Side-chain changes in a nanobody against a RelE/StbE family toxin

The surface this nanobody covers has two parts: a strand near the target's N-terminus, and a helix bearing small, hydrophobic and acidic side chains. The target is an addiction module toxin of the RelE/StbE family from Actinomycetes.

Target sequence: MQLTRVFRTNQFKRDAKALFKKHYDASKLAQAIEALLEQNRTELRTRYRDHALKGNWQGYREIHVEADWLVIYRIERDELLLVLSRTGSHDDLF

Starting nanobody: QVQLQESGGGLVQAGGSLRLSCTTSGRTSSIERVSWFRQAPGEEREFVGAILVINGNTYYADSVKGRFTISRDNAKNTFYLQMNSLKTEDTAVYYCAALADTPDNGNVLKYYWGQGTQVTVSS

Backbone model:
């Protein structure tokens, strides 16, 4: 199943801008988002360590762009929509 | 709205090279990423590579890394896929796609697709 649209929350856009000011590689984030759009479950599980979140983030998932670079997301399956909620280090997000 | 049209496909011998073009029109300033995909008959569509508009950085699928290069000509609203060292398994219809914002919401991005161009690599 390939998703057709991306919704970036305002907080996600602020998070990403802050990371890019710190010279994080925008192409690595773009590549991770592409993997999310393709929904290749093997690649997400192995390369990006995709997993469900719990507690306050119930219903959301996260991937690791790098060891301490997370993306928190949710899928609206009826709309084939990727919702990007947050990105950043573990300490910044939790 | 963004429209995309691929061109440059054709027949090439294994080991050869071919350059595809993706000409964009419409709301081209809204494009954040141009990607290339390919699809062989009976197979699922496969990501090939992409270029980020903001900084020109590129990234590629492992199967084509080192052989394919994506570039851009800003003056012509055109993106290129240079394919070198072609193999018979590169035979497919190649598509370009743009991830671009929508006119009604700056938070939503949508894929816009070209029609595709056939590449056939003969042994």
């Amino acid at each position: 199943m390939q998703l057709t649209r991306v919704f970036r929350t305002n907080q996600f856009k602020r998070d990403a801008k802050a990371l890019f000011k710190k010279h994080y590689d925008a192409s690595k984030l773009a590549q991770a988002i592409e993997a999310l759009l393709e929904q290749n479950r093997t690649e997400l599980r192995t390369r990006y360590r995709d997993h469900a979140l719990k507690g306050n983030w119930q219903g959301y998932r996260e991937i690791h762009v790098e060891a301490d670079w997370l993306v928190i997301y949710r899928i609206e399956r009826d709309e084939l929509l990727l919702v990007l909620s947050r990105t950043g280090s573990h300490d910044d997000l939790f | 709205q963004v429209q995309l049209q691929e061109s440059g496909g054709g027949l090439v011998q294994a080991g050869g090279s071919l350059r595809l073009s993706c000409t964009t029109s419409g709301r081209t300033s809204s494009i954040e990423r141009v990607s290339w995909f390919r699809q062989a008959p009976g197979e699922e569509r496969e990501f090939v590579g992409a270029i980020l508009v903001i900084n020109g950085n590129t990234y590629y699928a492992d199967s084509v890394k080192g052989r394919f290069t994506i570039s851009r000509d800003n003056a012509k609203n055109t993106f290129y896929l240079q394919m070198n060292s072609l193999k018979t398994e590169d035979t497919a219809v190649y598509y370009c796609a743009a991830l671009a914002d929508t006119p009604d919401n700056g938070n939503v991005l949508k894929y816009y697709w070209g029609q595709g161009t056939q590449v056939t690599v003969s042994s």

All structures, and all verdicts on whether binding strengthens, weakens or holds, are computed rather than measured. Numbering is sequential along each chain, with no antibody scheme, and residues belong to the nanobody unless marked as the target's. Each variant is made from, and compared with, the best design so far, called the parent.

Problem: E32 in CDR1 forms a salt bridge with target R8. L109 in CDR3 pairs its backbone with target V6 and lies against target V6 and R8. What does E32→L/L109→V do?

Solution: It brings a large predicted loss. No reliable bound arrangement emerges, so the new contacts are unknown. Removing a charge partner and shortening a neighbor of the same arginine could both contribute.

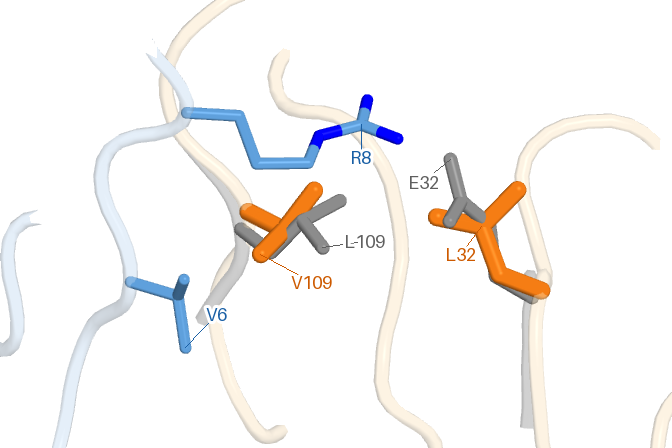
E32→L/L109→V is shown with target V6 and R8, with old side chains gray, new ones orange and target residues blue. Each close-up shows one of several predicted models, with close polar atoms joined by dashes; the text goes by what most predictions agree on, which may be fewer bonds.

Problem: In CDR3, V108 rests on target F7. Y111 pairs its backbone with target T4, hydrogen-bonds to target E34 and contacts target L37. How does V108→Y/Y111→R fare?

Solution: The predicted gain is large, and this variant becomes the parent. Y108 reaches both target F7 and L81. R111 keeps the backbone pairing and leucine contact while forming salt bridges with target E34 and E38, and framework F37 now meets target E38. Broader hydrophobic cover and better charge matching probably help, though their shares cannot be separated.

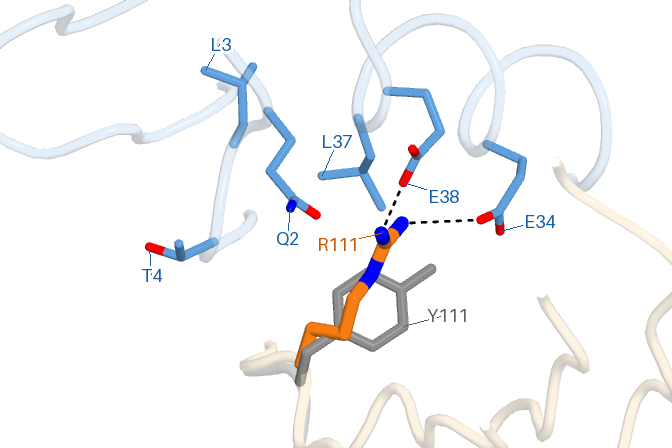
Y111→R is shown with target residues including T4, E34, L37 and E38.

Problem: D101 in CDR3 has no lasting contact with the target. Does D101→T matter?

Solution: Yes, it gives a predicted gain and is carried forward. T101 only grazes target R8, and a backbone hydrogen bond from G106 to target K13 disappears. These contacts do not explain the improvement.

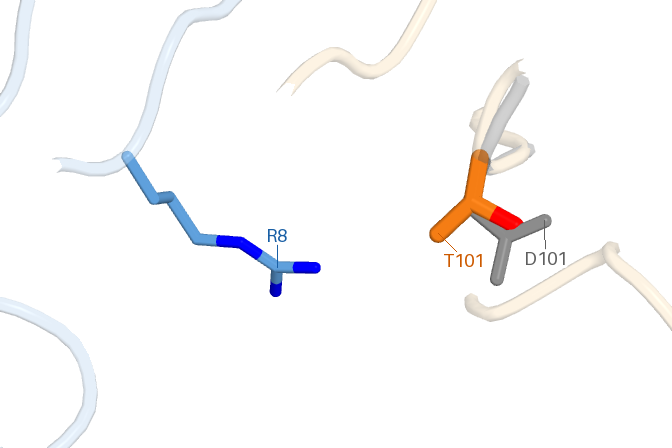
D101→T appears beside target R8.

Problem: E32 pairs with the charge of target R8, and K110 in CDR3 lies along target R5. What follows from E32→W/K110→Y?

Solution: A large loss is predicted. W32 and Y110 lie against the same respective arginines, and R33 adds packing against target E34, but the salt bridge to target R8 is gone. That missing charge pair is a likely cause, although the tyrosine may share the blame.

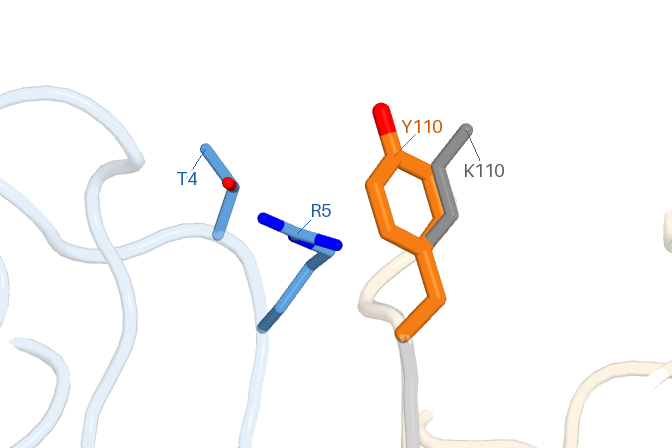
K110→Y is drawn with target T4 and R5.

Problem: S35 in CDR1 skims target E34, while L52 in CDR2 covers target A26, S27 and A30 on the helix. What is the effect of S35→T/L52→T?

Solution: The result is a predicted loss. T35 remains marginal, and T52 trades the leucine's packing for a hydrogen bond to target S27. Framework F47 also loses its packing against target E34, and Y59 against target A30. This patch of small residues seems to prefer nonpolar cover, though neither change is tested alone.

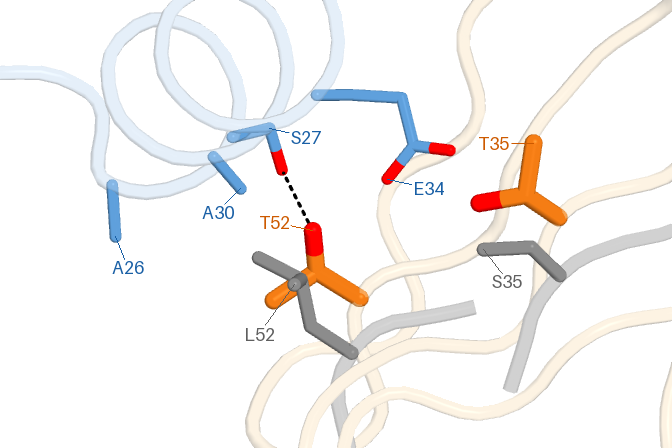
S35→T/L52→T is shown with target A26, S27, A30 and E34.

Problem: G106 in CDR3 makes only faint contact with target R8 and K13. What happens with G106→P?

Solution: Predicted binding is essentially unchanged, and the parent stays. P106 just brushes target R8. The loop apparently tolerates a stiffer residue at this peripheral spot without profiting from it.

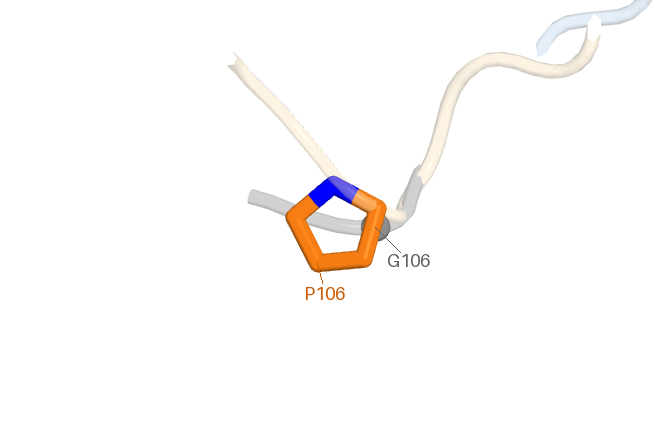
G106→P is shown with no target residue near enough to draw.

Problem: R33 in CDR1 lies against target A30, hydrogen-bonds to its backbone and forms a salt bridge with target E34. L109 contacts target V6 and R8. How does R33→Y/L109→V compare with the parent?

Solution: It shows a predicted loss. Y33 touches both helix residues and hydrogen-bonds to target E34, which F37 now also meets. V109 retains the backbone pairing with target V6 but loses the side-chain packing. Valine may be too short here, although the tyrosine's part is unresolved.

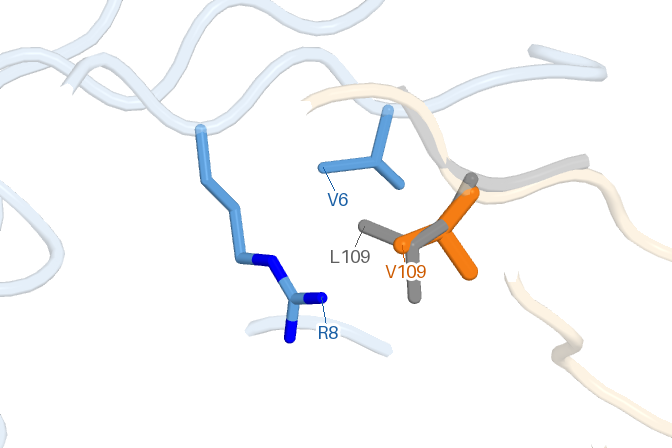
L109→V appears with target V6 and R8.

Problem: Y59 in CDR2 spreads over target S27, A30 and Q31. R111 forms salt bridges with target E34 and E38, contacts target L37 and pairs with the backbone of target T4. What does Y59→S/R111→H bring?

Solution: This is a large predicted loss. S59 hardly reaches target Q31, and H111 keeps only the backbone bond. L52 loses contact with target A30, while F37 gains one with target E34. Serine lacks a broad ring and histidine is mostly neutral, so the hold on the helix probably weakens in two places.

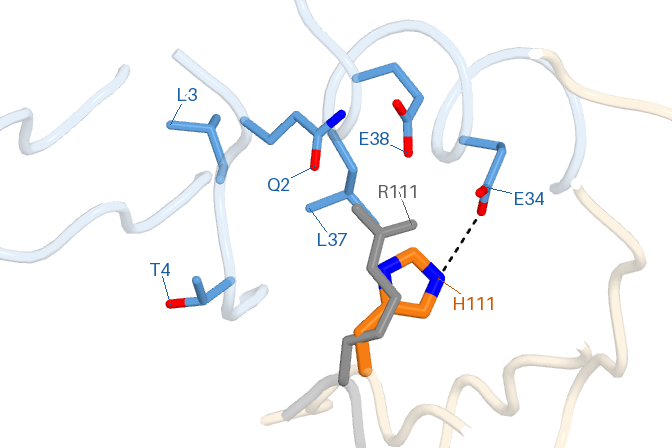
R111→H is drawn with target residues including T4, E34, L37 and E38.

Problem: N107 in CDR3 sits against target F7 and hydrogen-bonds to target N10 and the backbone of target R8. What comes of N107→Y?

Solution: On its own, this change causes a large predicted loss. Y107 still contacts target F7, but the hydrogen bonds vanish, including the pairing between backbones. A compact amide probably fits close to the strand in a way that a bulky ring cannot.

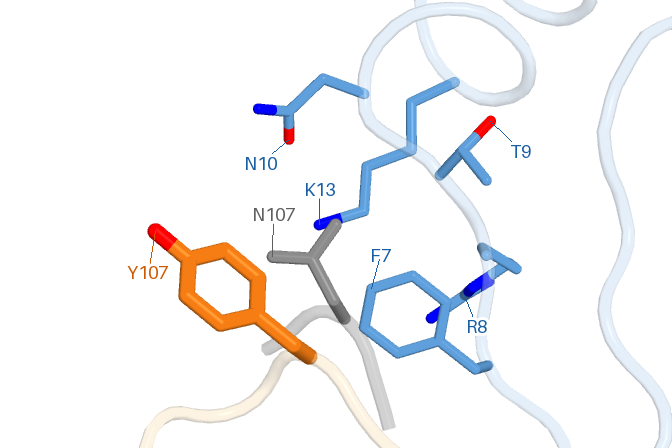
N107→Y is shown among target F7, R8, T9, N10 and K13.

Problem: L99 in CDR3 leans on target L37. How does L99→Q turn out?

Solution: A large predicted loss follows. Q99 makes only glancing contact with target V6 and L37, and R111 loses its backbone bond to target T4. The likely cost is placing a polar amide beside hydrophobic side chains that offer it no hydrogen bonds.

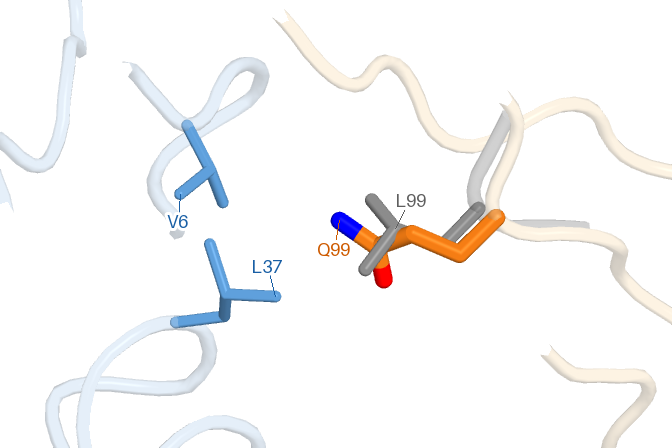
L99→Q appears with target V6 and L37.

Problem: N107 contacts target F7 and bonds to target R8 and N10, while Y108 covers target F7 and L81. What if they swap, as N107→Y/Y108→N?

Solution: The swap produces a large predicted loss. Here Y107 keeps the backbone pairing and the bond to target N10, and lies against target F7, N10 and K13, but lacks asparagine's additional bond to the backbone of target R8. N108 scarcely reaches target V6 and F7. The missing bond and aromatic cover plausibly outweigh the additions, which include a hydrogen bond from S35 to target E34.

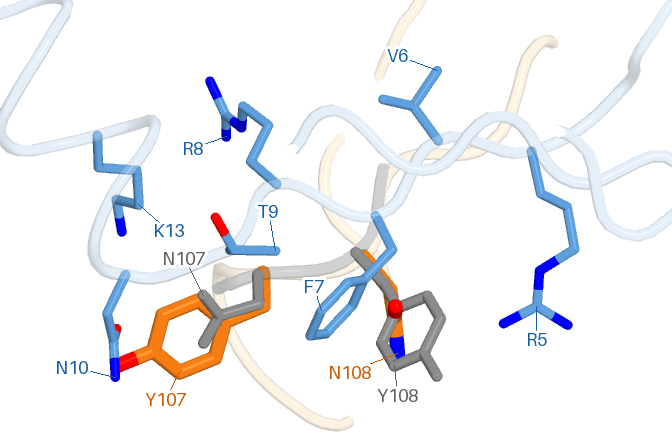
N107→Y/Y108→N is drawn with target R5 through N10 and K13.

Problem: Y108 lies over target F7 and L81, and the side chain of R111 engages target E34, L37 and E38. Where does Y108→G/R111→G lead?

Solution: It leads to a large predicted loss. G108 is left with faint contacts to target V6 and F7, and G111 with just the backbone bond to target T4. Backbone pairing appears insufficient without these side chains, and the glycines may also loosen the loop.

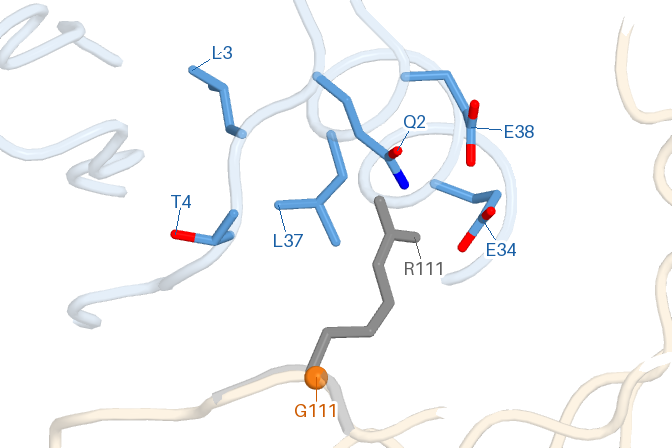
R111→G is shown with target residues including T4, E34, L37 and E38.

Problem: S35 is barely within reach of target E34, and L109 pairs with the target strand, resting on its V6 and R8. What is expected of S35→K/L109→I?

Solution: The predicted loss is large, and the complex is too uncertain for contacts to be read. A long lysine may crowd the interface, or isoleucine's branch near the backbone may fit the strand poorly.

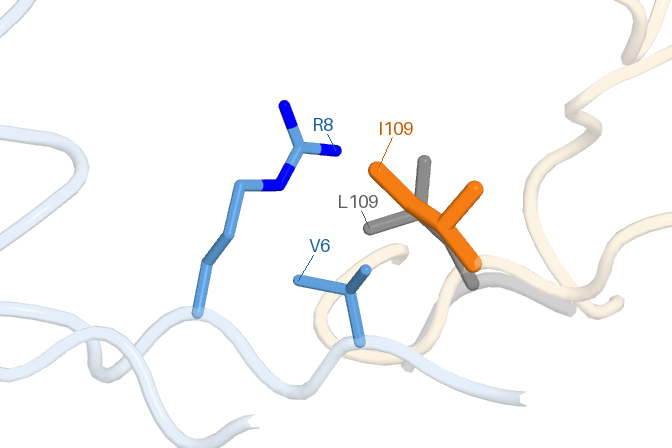
L109→I appears beside target V6 and R8.

Problem: R33 contacts target A30, bonds to its backbone and forms a salt bridge with target E34. Its CDR1 neighbor V34 makes no stable target contact. How does R33→T/V34→L fare?

Solution: It yields a predicted gain and becomes the parent. Neither new residue holds a target contact. In the framework, R45 gains a backbone hydrogen bond to target Q2, and F47 replaces F37 against target E38. R111 loses its backbone bond to target T4 and its packing against target L37. The contacts give no clear explanation, though the nanobody may settle differently on the helix.

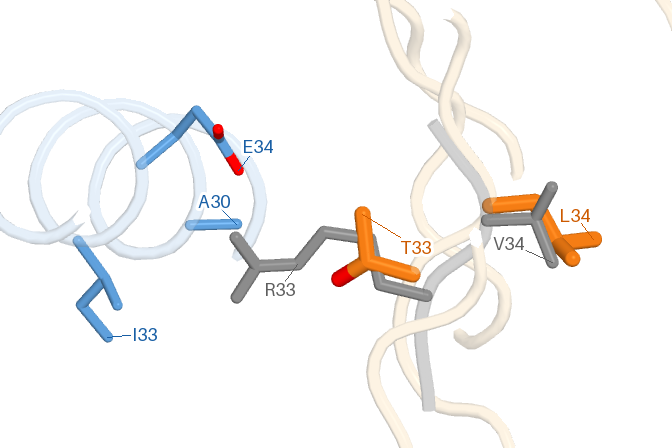
R33→T/V34→L is drawn with target A30, I33 and E34.

Problem: In this parent, L99 only brushes target L37, while N107 retains its contacts with target F7, R8 and N10. What does L99→W/N107→Q do?

Solution: It incurs a large predicted loss. W99 presses against target T4, R5, V6 and L37, and Q107 reproduces the asparagine's contacts. However, R45 loses its backbone bond to target Q2, and F47 its contact with target E38. Extra bulk at either changed position may displace the framework.

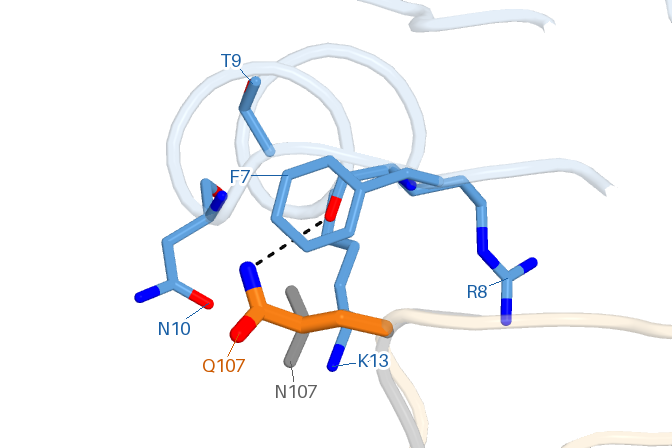
N107→Q is shown among target F7, R8, T9, N10 and K13.

Problem: T101 grazes target R8, and R111 holds a salt bridge with target E34. What results from T101→W/R111→T?

Solution: A loss is predicted. W101 merely skims target R8 and K13, and T111 has only slight contact with target T4. The lost salt bridge is the likeliest reason, though the tryptophan's effect is not isolated.

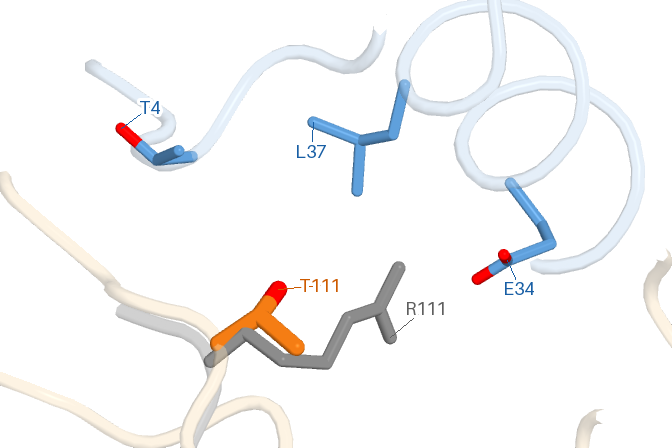
R111→T appears with target T4, E34 and L37.

The best design overall carries R33→T/V34→L/D101→T/V108→Y/Y111→R. It shows a large predicted gain over the start, with a confidently modelled interface.

Final nanobody: QVQLQESGGGLVQAGGSLRLSCTTSGRTSSIETLSWFRQAPGEEREFVGAILVINGNTYYADSVKGRFTISRDNAKNTFYLQMNSLKTEDTAVYYCAALATTPDNGNYLKRYWGQGTQVTVSS

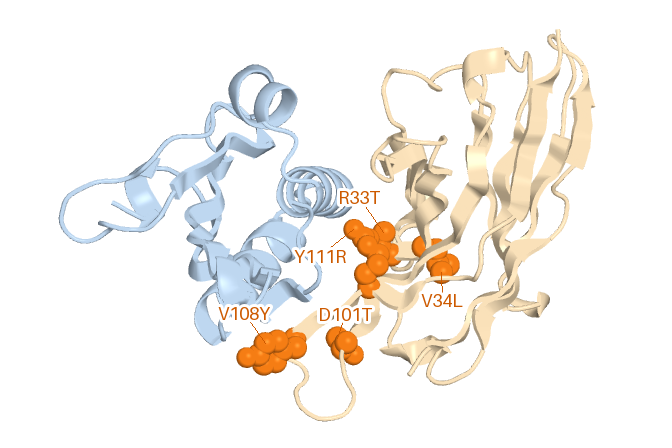
The whole final complex shows the target in pale blue and the nanobody in pale orange, with side chains that differ from the start as orange spheres.

Along the target strand, the predictions favor a CDR3 that pairs its backbone with target V6 and R8. They prefer a compact, hydrogen-bonding asparagine at 107, an aromatic ring at 108 over target F7 and L81, and leucine at 109, with an acidic residue at 32 facing target R8. Along the helix, they favor arginine at 111 opposite target E34, leucine at 99 near target L37, and cover from F47, L52 and Y59. Threonine at 101 and the T33/L34 pair are also preferred, for reasons the contacts leave open. The preferences at 99, 101 and 107 rest on single changes, whereas the others are inferred from paired changes or modelled contacts.

The predictions disfavor a tyrosine at 107 and a polar amide at 99, along with variants that remove the charge at 32 or 111, replace the leucine at 109, or shrink the side chains at 52, 59 or 108. What this target appears to want is matched charge and close nonpolar fit, since extra bulk and extra contacts do not by themselves improve predicted binding.